Interviewer: What is the starting design, and how does it sit? It is a 64-residue minibinder against a polymerase nucleotidyl transferase domain-containing protein from Rhodothermales.

Target: MNVYALKIIVVCSLMPTSSPFSTPVRRALSDAESALGEIYGDRLKKLIVYGSQARGEARPDSDVDLMIVLGGRVYPDEEAQRTSQLVIRLASEYGVALSPLHLSEENFERDRPLPRAARREGVVL

Starting binder: ELTFKERFKRIKKYYLEAFDDYYKDNGHPPKELRKLVLRIIKRNNDKFVDVYGDDFPEEFEELQ

Designer: Every structure and binding effect here is computed, not measured. The binder's first helix follows the target helix from P76 to S92. Its second crosses the target strand around S99 to L103, reaching the target's acidic D63 and D65 and its basic R112. Each mutant is built on the best binder so far, the parent.

Interviewer: After Y22->I, H28->K, N44->I and V51->E, does the binder bind more or less avidly?

Designer: More avidly, the prediction says, so this becomes the parent. E51 gains a salt bridge to target R112, and I44 rests against target P100, which asparagine only grazes. I22 keeps just target I88, and K28 makes no lasting contact. The bridge and the hydrophobic packing may both help, but neither is isolated.

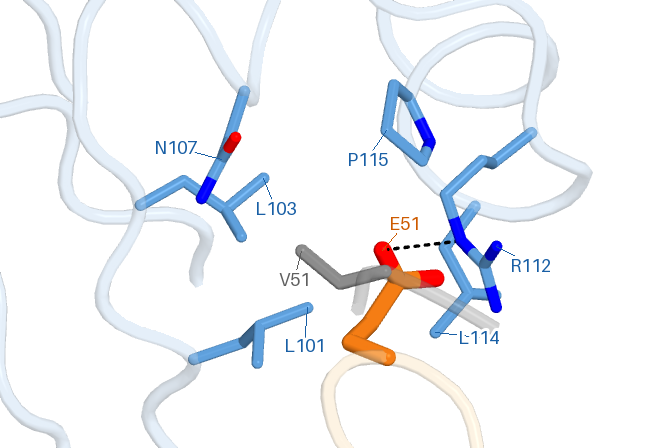
V51->E near target L101, R112 and L114, with the old side chain gray, the new one orange and target residues blue. The close-ups each come from a single predicted structure, whose polar contacts are dashed; the text counts only contacts that most of the models share.

Interviewer: What do Y15->W, V37->A, Y52->R and D54->N do to affinity?

Designer: They reduce it sharply in the prediction, and the mutant cannot be placed reliably. In the parent, Y15 and V37 cover the target helix around V87 and I88, Y52 hydrogen-bonds to target H102's backbone, and D54 pairs with target R112. Disturbing any of these could be responsible.

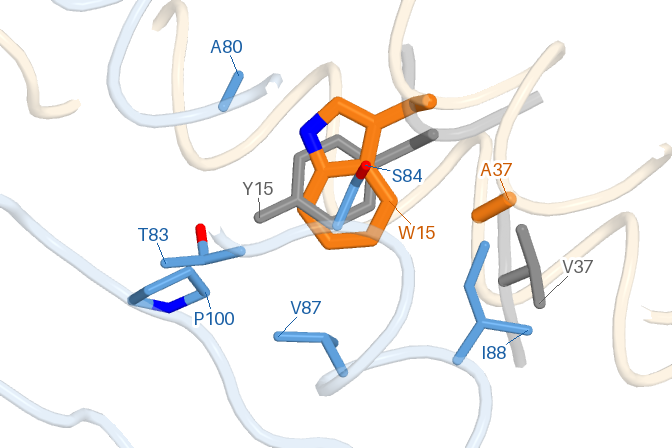
Y15->W and V37->A beside target A80, S84, V87 and I88.

Interviewer: Where does the Y23->V, K47->L and F56->L mutant stand relative to the parent?

Designer: Level in predicted binding, so the parent stays. L47 gives up lysine's salt bridge to target D65 and hydrogen bonds to target Y50 and S99. Perhaps those bonds only just repay the cost of stripping water from a charge. The other swapped positions have little contact to lose.

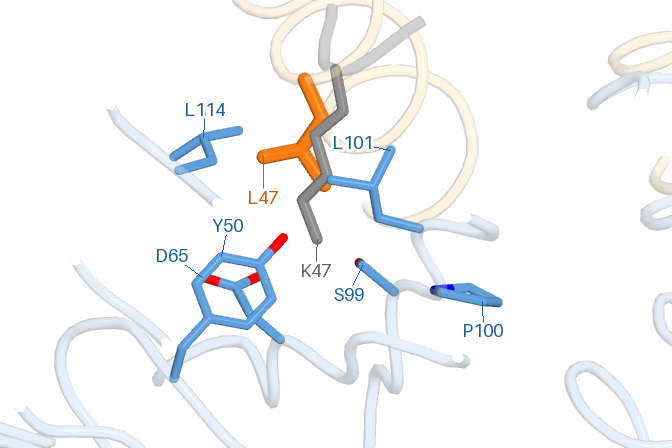
K47->L beside target Y50, D65 and S99.

Interviewer: Do I11->L, I44->Y and F48->V improve binding?

Designer: No, predicted binding is far worse. L11 loses target P76 and D77, while V48 still touches P76. Y44 adds hydrogen bonds to target H102 and the backbone of P76, but binder R39 and R43 each lose some contact. The bulky ring may shift the helix.

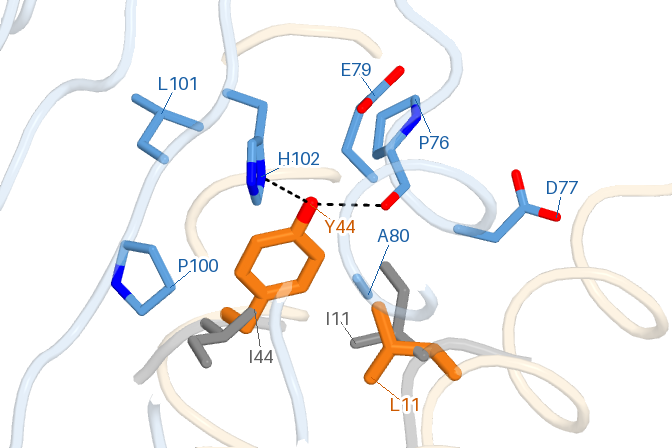
I44->Y and I11->L near target P76, A80, P100 and H102.

Interviewer: With Y14->H, F19->Y and K47->L, is binding tighter or looser than the parent's?

Designer: Looser, as modelled. H14 no longer reaches target D77, Y19 only brushes target I88, and L47 again drops its polar bonds. Since K47->L also appears in a neutral mutant, the aromatic swaps are the likelier cause.

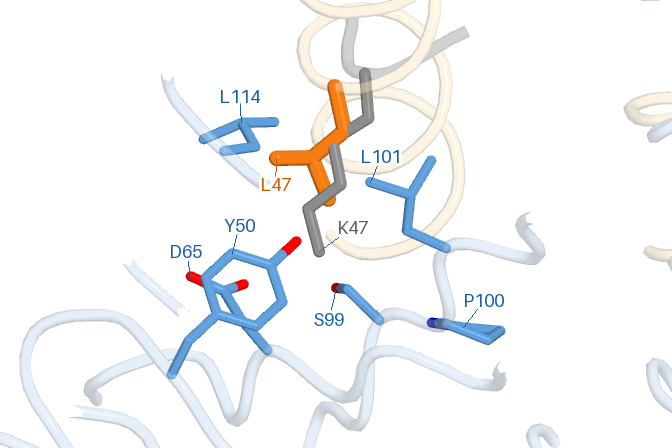
K47->L among target Y50, D65, S99 and L101.

Interviewer: Tell me whether R7->Y, R39->L and R43->K affect binding.

Designer: They seem to: computed binding weakens greatly. Y7 loses the salt bridge to target D77, L39 lets go of target D61 and D63, and K43 touches D63 without bridging to it or D65. That lysine keeps the charge, so arginine's reach and forked tip may matter too.

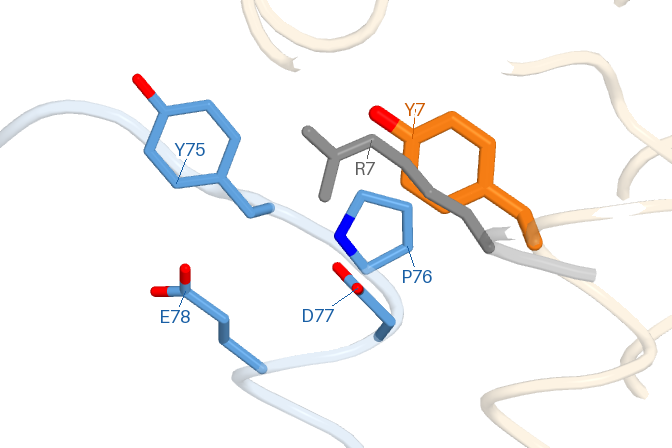
R7->Y beside target Y75, P76 and D77.

Interviewer: After R10->Q, A18->I and E51->W, is binding more or less avid?

Designer: Much less avid, by prediction. Q10 loses the salt bridge to target D77, and W51 the one to target R112. I18 adds target I88 and the tryptophan spreads over target L103, N107 and P115, but this apparently fails to compensate. Binder Y14 and Y15 also slip off target A80.

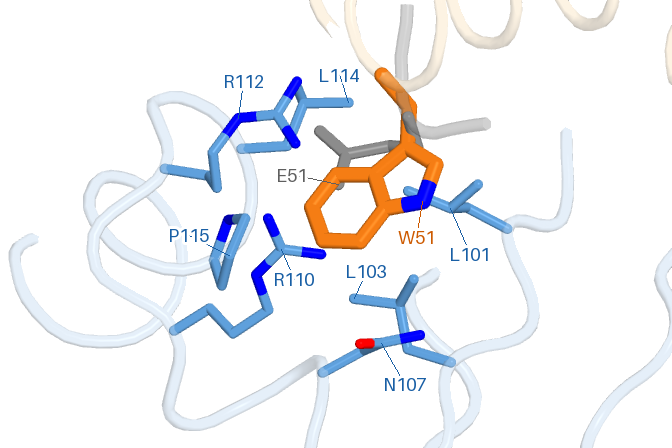
E51->W near target L103, N107, R112 and P115.

Interviewer: What do K9->D, L33->F and K47->L do to affinity?

Designer: They raise predicted affinity, and all are carried forward. F33 meets target A91 and S92 as leucine does, perhaps covering them more fully. D9 has no lasting contact, and L47 again sheds lysine's bonds. The contacts don't clearly explain the gain.

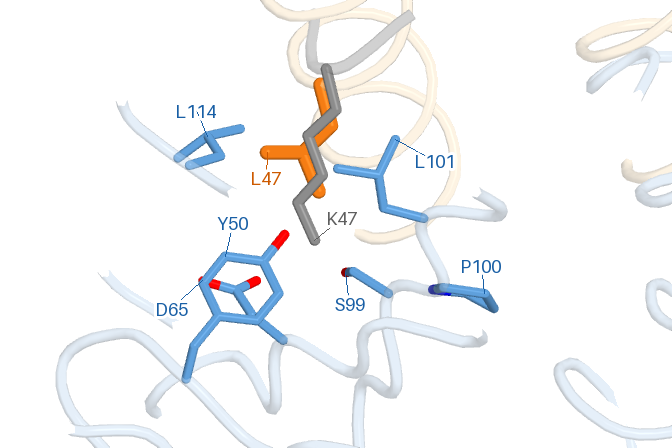
K47->L near target D65, S99, P100 and L114.

Interviewer: Where do I44->M, F56->Y and E59->D leave the binder relative to this parent?

Designer: Far behind in predicted binding. M44 keeps target P100 but loses S99, and binder R43 loses its bridge to target D63. The loop swaps make no steady contact before or after. Flexible methionine may fit the strand less well than branched isoleucine, though these changes look small for such a drop.

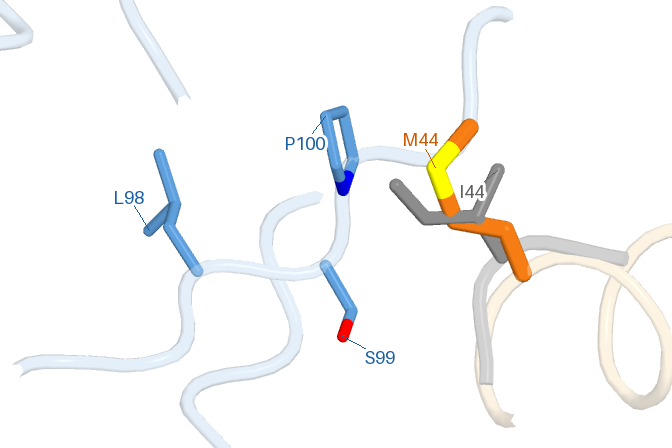
I44->M beside target L98, S99 and P100.

Interviewer: Do Y15->H, I44->S and F48->V improve binding?

Designer: No, they make modelled binding worse. H15 loses target A80, S44 only skims target S99 and P100, and V48 stays on target P76. Each side chain shrinks, which suggests too little hydrophobic surface is buried.

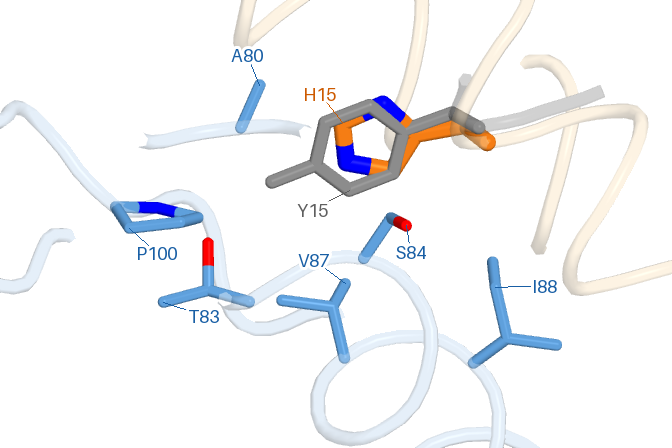
Y15->H beside target A80, S84 and V87.

Interviewer: Does the Y14->N, I44->V and D55->E mutant bind more tightly or more loosely?

Designer: Neither; it is expected to bind about as well, and the parent stays. N14 keeps tyrosine's contacts and adds a hydrogen bond to target D77's backbone. V44, still branched and hydrophobic, holds target S99 but loses P100. E55 bridges to target R110 while binder D54 loses target R112, possibly an even trade.

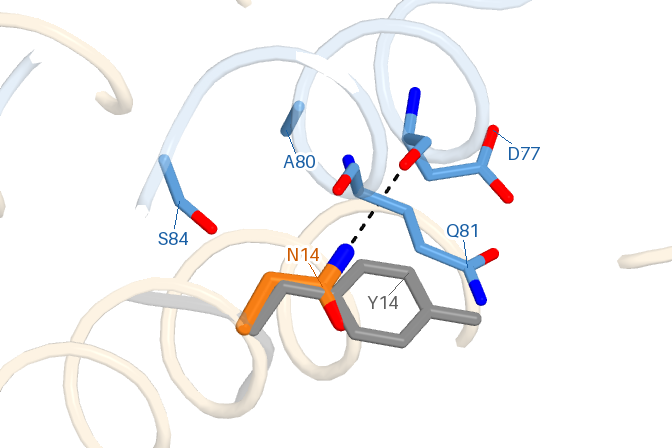
Y14->N near target D77, A80, Q81 and S84.

Interviewer: Tell me whether Y14->N, F33->I and E51->W affect binding.

Designer: They appear to: predicted binding weakens. N14 now loses target A80 and S84, I33 loses target A91, and W51 again forfeits the salt bridge to target R112. Binder Y52 also loses its bond to target H102. Y14->N is tolerated elsewhere, so the other swaps are more suspect.

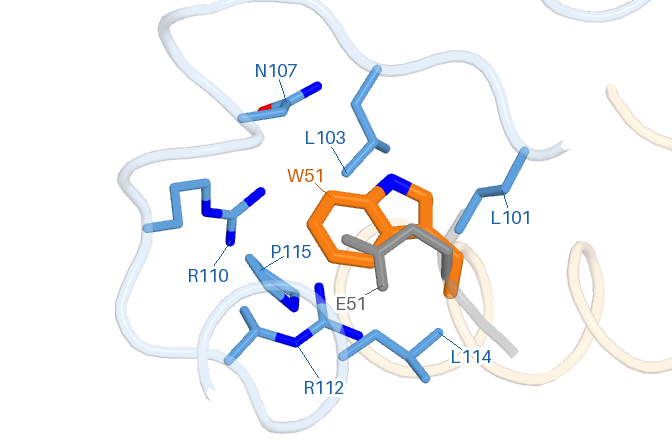
E51->W among target L103, R110, R112 and P115.

Interviewer: After F8->G, D50->E and G53->A, does it bind more or less avidly?

Designer: More avidly, as computed, making this the new parent. E50 keeps the backbone hydrogen bond with target R112, and its longer side chain reaches target L114. Binder E51 gains a salt bridge to target R110. Positions 8 and 53 have no lasting contact, so any effect is presumably indirect.

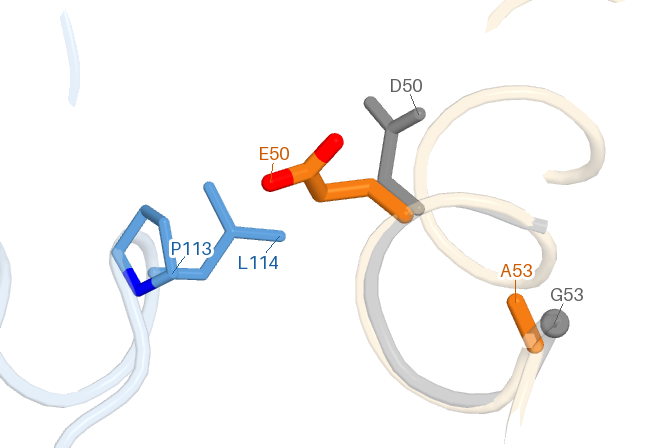
D50->E and G53->A with target P113 and L114.

Interviewer: What do I22->Y, R39->K, Y52->L and D55->W do to affinity?

Designer: They lower predicted affinity. L52 touches target L101 but abandons P76, L103 and the H102 backbone bond. W55 exchanges a salt bridge with target R110 for packing nearby. These losses plausibly dominate, since K39 keeps arginine's bonds and Y22 regains target R89 and S92.

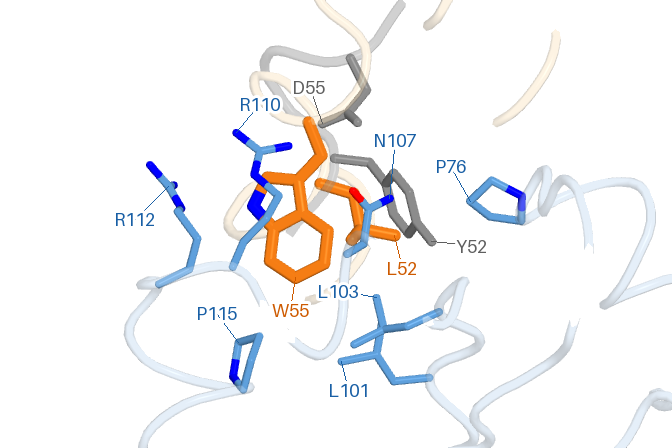
D55->W and Y52->L near target P76, L101, L103 and R110.

Interviewer: Where does the Y14->V, Y15->F, F33->L and E51->D mutant stand?

Designer: Far behind the parent in modelled binding. D51 still bridges to target R112 but loses R110, L103 and P115, suggesting aspartate is too short. V14 loses the backbone bond with target S84, F15 loses target I88, and L33 keeps the same partners. The blame may be shared.

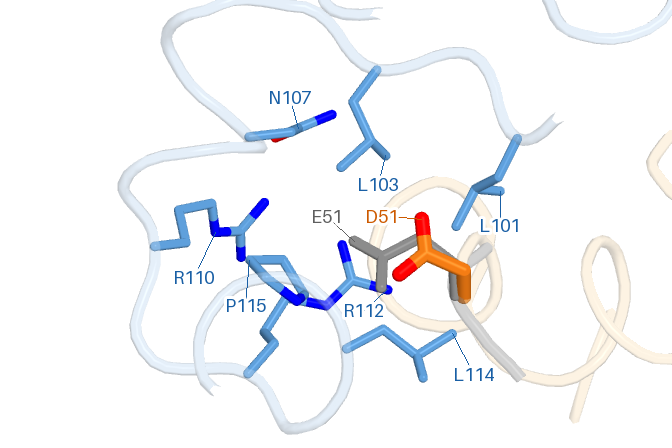
E51->D beside target L101, R110 and R112.

Interviewer: Do D25->E, N26->T and P30->T improve binding?

Designer: No, they are predicted to be roughly neutral, and the parent stays. These positions lie in the loop between the binder's helices and hold no steady contact before or after.

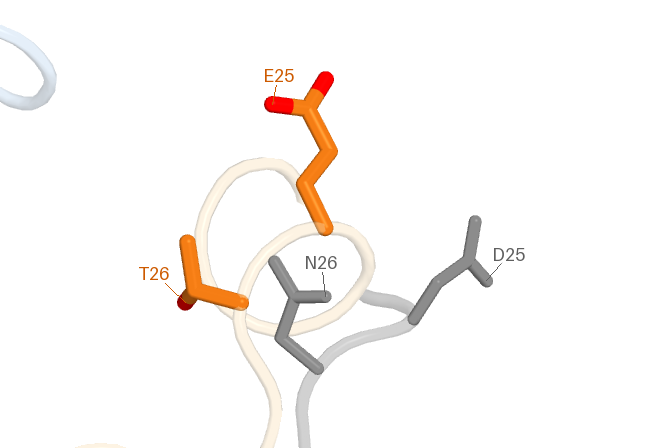
D25->E and N26->T, with the old binder laid onto the new pose and no target residue close enough to draw.

Interviewer: Which design comes out best overall?

Designer: The mutant that adds F8->G, D50->E and G53->A, while inheriting Y22->I, H28->K, N44->I, V51->E, K9->D, L33->F and K47->L. It is predicted to bind far better than the start, with a confidently modelled interface.

Final binder: ELTFKERGDRIKKYYLEAFDDIYKDNGKPPKEFRKLVLRIIKRINDLFVEEYADDFPEEFEELQ

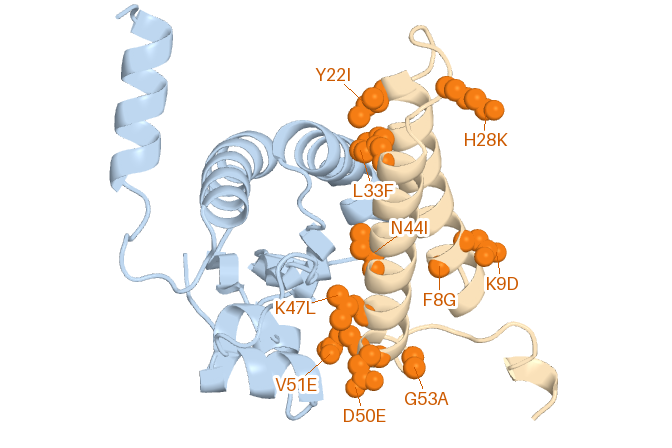
The whole final complex, with the target pale blue, the binder pale orange and side chains that differ from the start as orange spheres.

Interviewer: So what does this target want from a binder?

Designer: The predictions favor a hydrophobic middle flanked by matched charges, though grouped swaps make each assignment an inference. Binder arginines at 7 and 10 meet target D77, and those at 39 and 43 meet the target's D63 and D65 patch. Binder E51, D54 and D55 answer target R110 and R112, with E50 alongside.

Between them, binder I11, Y15, A18, I22, F33 and V37 cover the target helix. Binder position 44 suits a compact, branched hydrophobe such as isoleucine or valine, and Y52 supplies both packing and a hydrogen bond to the target strand. Position 47 can do without lysine, and the loop between the helices tolerates change.

The predictions disfavor mutants that strip the binder's arginine salt bridges, put tryptophan or aspartate at 51, replace Y15 or Y52, shrink F48, or make position 44 bulky, flexible or polar.